The target is a VRR-NUC domain-containing protein from a Candidatus Bathyarchaeota archaeon, possibly just one domain of it. The binder is a nanobody, numbered sequentially along its chain rather than by an antibody scheme.

Target sequence: MSKHRQAARIDANEKEIVKALRKIPNVTVQQGHDDLLCGYKGVTYWFEIKDPDKVFNKDGGFKKGAIKPSQEKLLENWTGHYQIVWELDQILKAMGICGT

Starting nanobody: EVQLVESGGGTVQPGGSLRLSCEVSGTISEIFFMGWDRQAPGKQRELVATIDDDGRTAYADSVKGRFAISRDKDKNTVYLEMNNLKPEDTAVYYCDVLSTDEDVSGAYISWGQGTQVTVSS

Modelled complex:
Amino acid sequence: MSKHRQAARIDANEKEIVKALRKIPNVTVQQGHDDLLCGYKGVTYWFEIKDPDKVFNKDGGFKKGAIKPSQEKLLENWTGHYQIVWELDQILKAMGICGT
Amino acid sequence: EVQLVESGGGTVQPGGSLRLSCEVSGTISEIFFMGWDRQAPGKQRELVATIDDDGRTAYADSVKGRFAISRDKDKNTVYLEMNNLKPEDTAVYYCDVLSTDEDVSGAYISWGQGTQVTVSS
């Protein structure tokens, strides 16, 4: 009799997010100090990973100081793909990595 | 929830072959990749092979040319053909999948309990 699945949600933990992304063929990941550059099918994506427990208020808004001024400037002005994320699913969706 | 059913492990002599299978089922919205890891006693779990939705593959250097991963999309099943097996291939082999669940947000990596492959000299 086969064993049941074991599973782990991949969120907030940059190490586990990077580990999962590197298992996807044709995805490259370059880790920066607090950010990731991900390559997929000729496009580069720039992600900032935040821990939702540290960045969101109880009402769902961002805590004061959760988004740095430099990051706010990037969100407003960067003409490539820059995105703040807290779980792997957001990264997969942004990169157009689709399953069936 | 996602269920994984692994099969095909066993004991073989060096130079032998095995075919591992893993069927993934349950409340699945999307599967992004399927693959195999392995863990030998006293060692860290390591990637063996992966295959994505487009059929692209990746292999550990230690198994290139000897192992082949393939997928049957209709059955959500992944296979690992292992040829020219060596004693150092002895390990528990785990099927894993990166997927979404239609009822729960977020992406999950899921894995089975593993199947033992033993290559005895």
């Amino acid at each position: 009799m086969s064993k049941h699945r074991q599973a782990a949600r991949i969120d907030a933990n940059e190490k586990e997010i990077v580990k999962a992304l590197r298992k996807i063929p044709n995805v490259t990941v370059q880790q920066g100090h607090d950010d990731l550059l991900c390559g997929y099918k000729g496009v580069t994506y720039w992600f900032e990973i935040k821990d939702p427990d540290k960045v969101f208020n109880k009402d769902g808004g961002f805590k004061k100081g959760a988004i740095k001024p430099s990051q706010e400037k990037l969100l407003e002005n960067w003409t490539g793909h820059y995105q703040i994320v807290w779980e792997l699913d957001q990264i997969l969706k942004a990169m157009g990595i689709c399953g069936t | 929830e996602v269920q994984l059913v692994e099969s095909g492990g066993g004991t073989v002599q060096p130079g032998g072959s095995l075919r591992l299978s893993c069927e993934v089922s349950g409340t699945i919205s999307e599967i992004f990749f399927m693959g195999w890891d392995r863990q030998a006693p006293g060692k860290q779990r390591e990637l063996v092979a992966t295959i994505d939705d487009d059929g692209r593959t990746a292999y550990a250097d230690s198994v290139k040319g000897r192992f082949a991963i393939s997928r049957d999309k209709d059955k959500n099943t992944v296979y690992l053909e292992m040829n020219n097996l060596k004693p150092e291939d002895t390990a528990v082999y785990y099927c894993d999948v990166l997927s979404t669940d239609e009822d729960v947000s977020g992406a999950y990596i899921s894995w089975g309990q593993g199947t033992q492959v033993t290559v005895s000299s």

The site took in the target's N-terminal stretch from R5 to I10, a helix and loop from A20 to N26, nearby Y40 and K41, a helix bearing L88, D89 and L92, and the tail from I97 to T100. All structures and outcomes here were computed, and none was checked by experiment.

## Variant 1: D96S

The binder's D96, in CDR3, formed a salt bridge with the target's K23. Once it became serine, the predicted interaction was undermined. The variant could not be placed reliably on the target, so its contacts are unknown. Serine is short and uncharged, and probably left the lysine without an adequate partner. The edit was dropped.

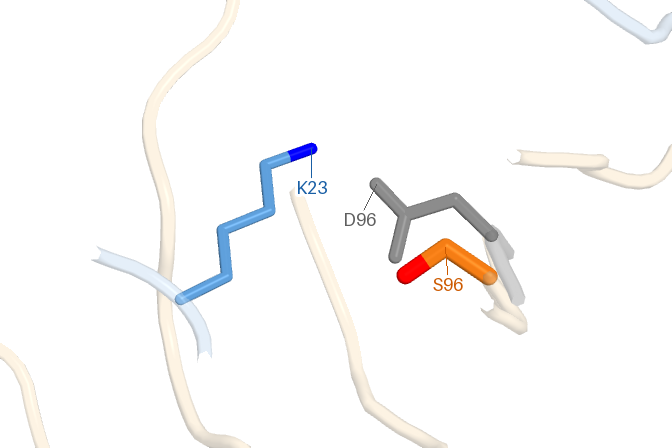
D96S beside the target's K23, with the old side chain in gray, the new one in orange and target residues in blue. Dashes in these pictures mark polar contacts in a single prediction; the discussion ignores those that don't recur across predictions.

## Variant 2: R56S

In CDR2, R56 lay against the target's N26, close to the positive charge of its K41. With R56S, the modelled complex seemed more tightly bound. The serine rested on the target's P25, and the likely benefit was relief from repulsion between like charges. This became the best design so far.

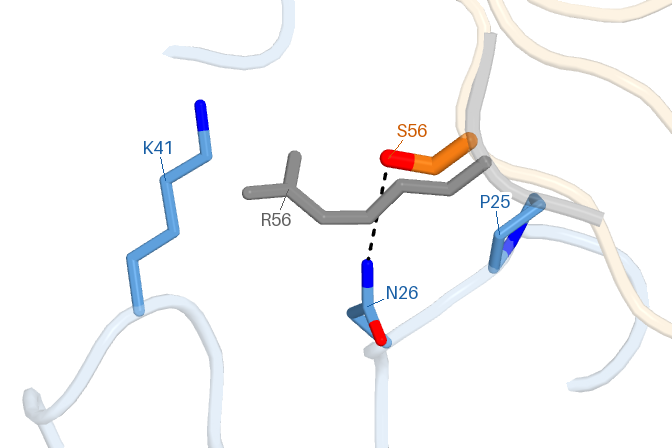
R56S with the target's P25, N26 and K41.

## Variant 3: S56D

The next edit turned that serine, still against the target's P25, into aspartate. The prediction put it level with the best design so far. D56 hydrogen-bonded to the target's N26 but made no salt bridge with K41. Apparently, removing the positive charge mattered more than supplying a negative one. Serine stayed.

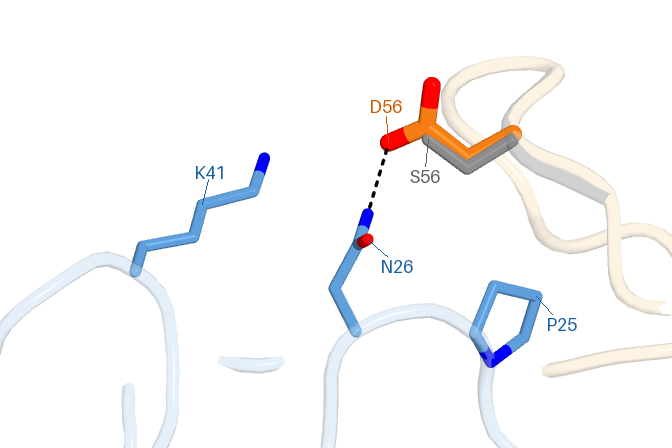
S56D near the target's P25, N26 and K41.

## Variant 4: D53A and A58K

Both edits fell in CDR2. D53 touched the target's G99 and T100, hydrogen-bonding to the latter, while A58 sat against its P25. This variant was predicted to engage the target far more strongly than the best design so far.

A53 kept touching both tail residues without the hydrogen bond. K58 stayed on P25 and reached the backbone of the target's R22. Elsewhere, the binder's L47 met K23 and its A107 met D89, while its S105 lost a bond to R9. Lysine suits the exposed carbonyls at a helix end, and alanine avoids burying a charge against the tail, but the credit could not be divided. Both edits were carried forward.

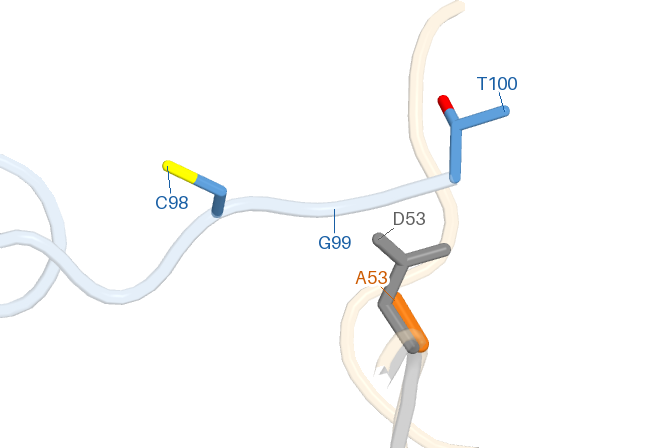
D53A against the target's C98, G99 and T100.

## Variant 5: I31L and A53D

I31, in CDR1, shared a backbone hydrogen bond with the target's T100, and A53 touched G99 and T100. The computed verdict was a severely impaired binder. L31 only grazed the tail, without its backbone bond, and the restored aspartate contacted just T100. The binder's S110 also left the target's A7. A looser hold on the tail is a plausible cause, though either edit could be responsible. Neither was kept.

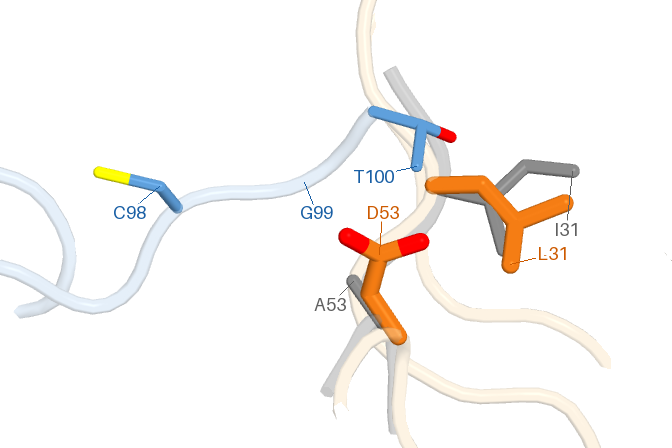
A53D and I31L around the target's C98, G99 and T100.

## Variant 6: D96N and A107S

D96 was salt-bridged to the target's K23. A107, also in CDR3, paired its backbone with the target's I10 and touched L88 and D89. In predicted binding, this variant and the best design so far tied.

N96 hydrogen-bonded to K23, while S107 kept the backbone pairing and bonded to D89. The binder's W111 lost contact with A7 and A8. Asparagine may preserve a link to the lysine that serine could not, or S107 may have offset a loss. Both edits were set aside.

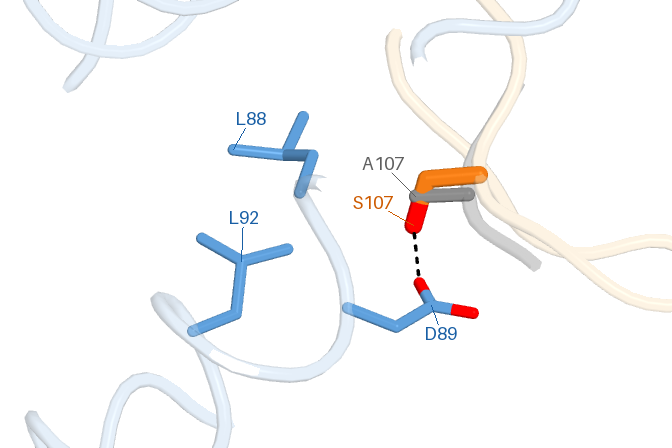
A107S beside the target's L88, D89 and L92.

## Variant 7: I31V and F32V

I31 held the target's T100 through its backbone, and F32 lay across L92, I97, C98 and G99. Once both were valine, the modelled interaction was preserved at about the same level. V31 retained the backbone bond, but V32 only brushed the hydrophobic patch. New hydrogen bonds from the binder's S105 and G106 to the target's R9 and D89 may have compensated. The best design so far was unchanged.

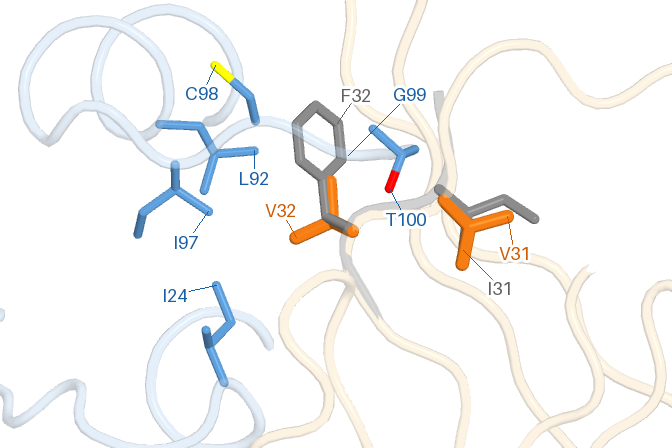
F32V and I31V with the target's I24, L92 and tail from I97 to T100.

## Variant 8: F33W and T57I

F33, in CDR1, rested on the target's K23 and I24, whereas T57, in CDR2, hardly reached P25. With these edits, the predicted complex seemed more loosely bound. W33 kept those contacts and added a hydrogen bond to the backbone of the target's A20, and I57 remained peripheral. The binder's A107 lost touch with D89. The bulkier ring may have shifted the fit, but the contacts do not settle which edit hurt. Both were discarded.

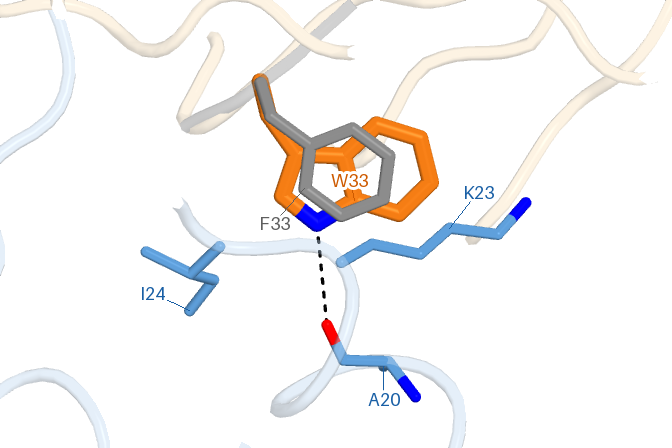
F33W among the target's A20, K23 and I24.

## Variant 9: I109E

I109, in CDR3, paired its backbone with the target's A8 and laid its side chain against A8 and I10. Glutamate came out about even with the best design so far in the prediction. It kept the backbone bond and formed a salt bridge with the target's K23, while the binder's Y108 slipped off A8 and R9. The new charge pair seems to have roughly repaid the lost packing. Isoleucine remained.

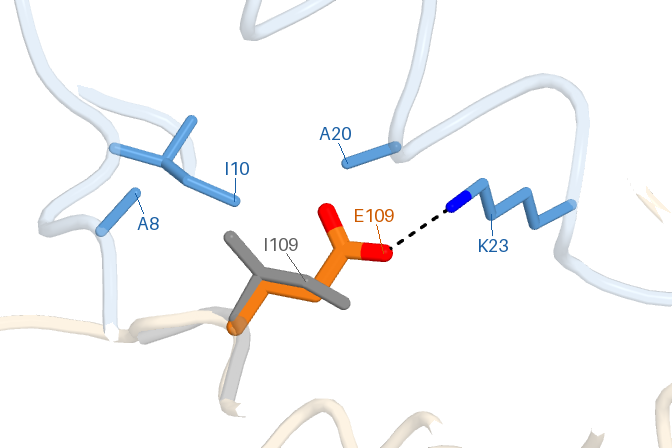
I109E with the target's A8, I10, A20 and K23.

## Variant 10: F33P and L98G

F33 covered the target's K23 and I24, and L98, in CDR3, touched its L88. The variant was predicted to engage the target far less strongly than the best design so far, and no dependable binding arrangement emerged. Both edits removed hydrophobic bulk, and proline and glycine can also disturb a backbone, so lost packing and distorted loops are both possible. Neither edit went forward.

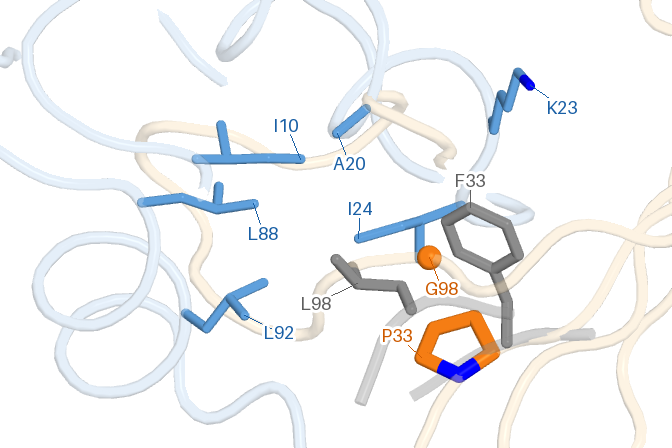
L98G and F33P, laid onto the earlier design's pose, with the target's I10, A20, K23, I24, L88 and L92.

## Variant 11: I109L

This edit returned to I109, with its backbone bond to the target's A8 and its contacts with A8 and I10. The modelled verdict was an equivalent binder. Leucine kept the bond and still touched I10. Together with the glutamate result, this suggests that backbone pairing mattered more here than the exact side chain. The edit was not adopted.

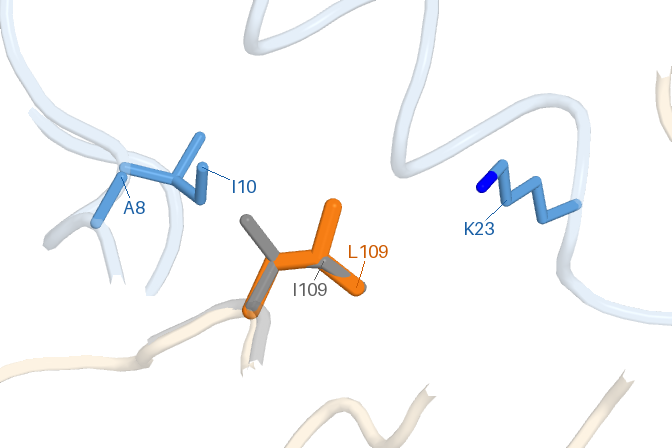
I109L near the target's A8, I10 and K23.

## Variant 12: Y108R

Y108, in CDR3, lay along the target's A8 and R9. Predicted binding was a draw between arginine and the best design so far. R108 touched the same residues, perhaps using its long aliphatic stem, despite the like charge on R9. Nearby, the binder's A107 lost its packing against L88 and D89, but its backbone and that of G106 bonded to D89. Tyrosine stayed.

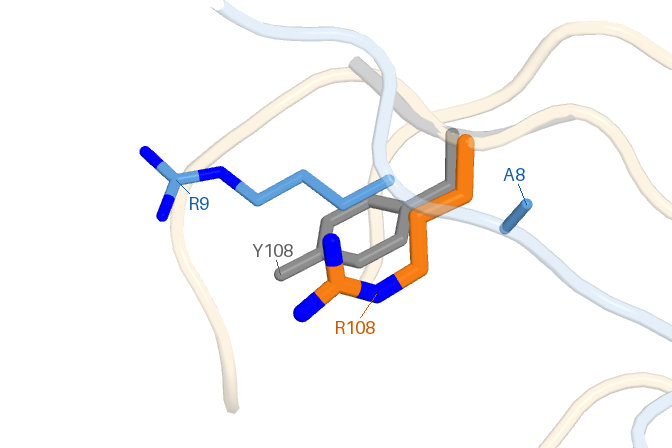
Y108R alongside the target's A8 and R9.

## Variant 13: K58W

K58 hydrogen-bonded to the backbone of the target's R22 and leaned on P25. Once tryptophan replaced it, the computed interaction was badly undermined. W58 still touched P25 but lost the bond, and the binder's A107 lost contact with D89. Alanine had also lacked that bond, which supports the idea that this spot favors a long, flexible donor, although tryptophan's bulk may have hurt too. Lysine was retained.

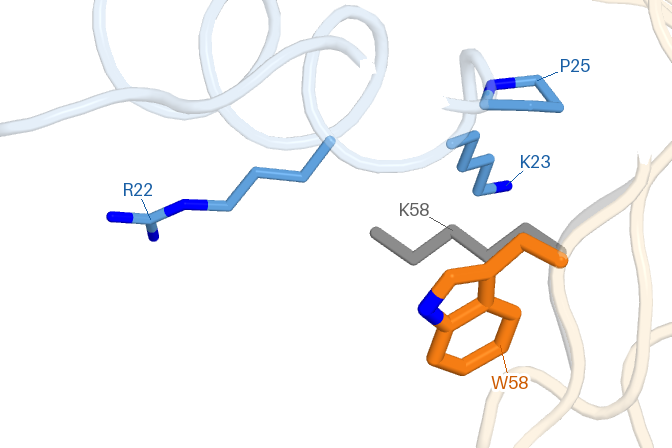
K58W beside the target's R22, K23 and P25.

## Variant 14: S29N and D52V

S29, in CDR1, had no lasting contact with the target, while D52, in CDR2, sat against its P25. With both edits, the modelled complex seemed less tightly bound. N29 stayed clear of the target and V52 still touched P25, so the contacts do not explain the decline. The pair was dropped.

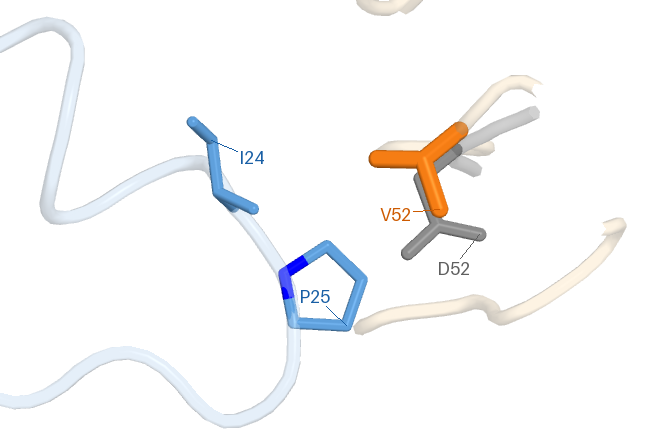
D52V next to the target's I24 and P25.

## Variant 15: A107V

A107 paired its backbone with the target's I10 and touched L88 and D89. Valine was predicted to come out ahead of the best design so far. It kept all of this and also reached the target's L92, while the binder's L98 gained contact with A20. The extra methyl groups probably filled hydrophobic space that alanine and serine left open. This became the best design so far.

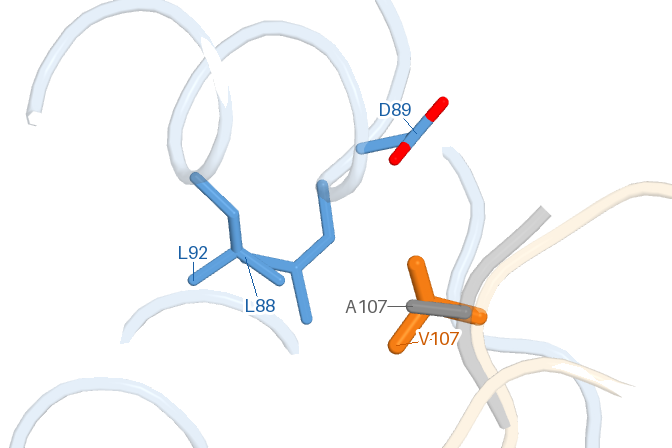
A107V against the target's L88, D89 and L92.

## Variant 16: Y108F

Y108, still on the target's A8 and R9, lost its hydroxyl in this edit. The variant was predicted to engage the target as strongly as the best design so far. F108 made the same contacts, so the hydroxyl apparently added little, and any of the long or aromatic side chains tried could cover this surface. The edit was not kept.

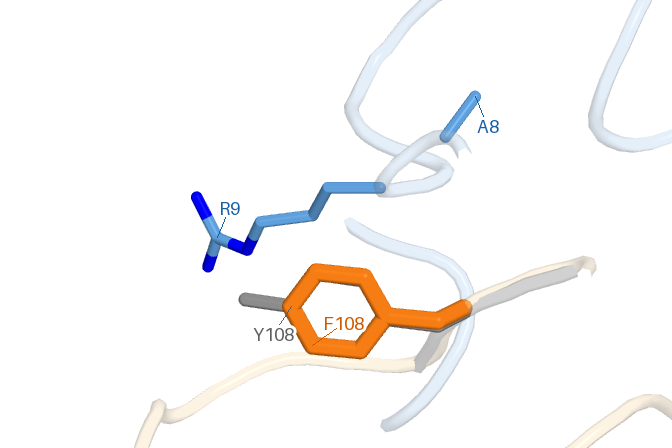
Y108F along the target's A8 and R9.

## Variant 17: T57A

The binder's T57 only skimmed the target's P25. The computed verdict on alanine was a comparable binder. A57 was just as marginal, and the neighboring S56 lost its contact with P25. This side chain seems to contribute little, which hints, without proving it, that F33W caused the decline in variant 8. Threonine stayed.

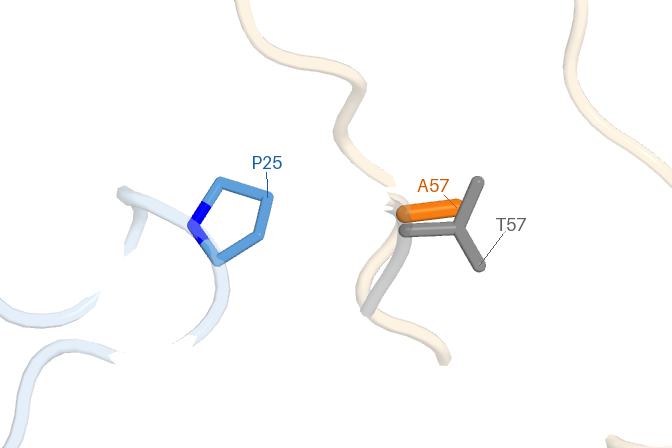
T57A near the target's P25.

## What this target wants

The best design overall was variant 15, carrying D53A, R56S, A58K and A107V. Its interface was modelled with confidence, and its predicted binding was far better than the starting nanobody's.

Final nanobody: EVQLVESGGGTVQPGGSLRLSCEVSGTISEIFFMGWDRQAPGKQRELVATIDADGSTKYADSVKGRFAISRDKDKNTVYLEMNNLKPEDTAVYYCDVLSTDEDVSGVYISWGQGTQVTVSS

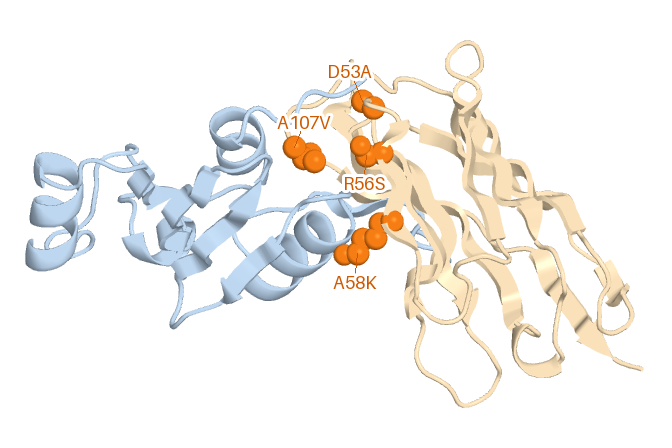
The final complex, with the target in pale blue, the binder in pale orange and side chains that differ from the start as orange spheres.

The predictions favor surrounding the target's K23 with acidic partners at binder positions 37 and 96, and with hydrophobic cover from F33 and L47. They also favor a binder backbone that pairs with the target's I10, A8 and Q6 through positions 107, 109 and 111. The side chains at 108 and 109 tolerated change, while 107 did best with valine against the target's L88 and L92.

In CDR2, the modelled preference is for lysine at 58 to reach the backbone of the target's R22, and for serine or aspartate at 56, with D54 left to pair with the target's K41. The best design held the target's tail with F32, A53 and the backbone of I31, though none of these was tested alone.

The predictions argue against serine at binder position 96, arginine at 56 and tryptophan at 58. They also disfavor the pairs I31L with A53D, F33W with T57I, F33P with L98G, and S29N with D52V. An added hydrogen bond or salt bridge was often not enough to improve predicted binding, especially when packing was lost in exchange.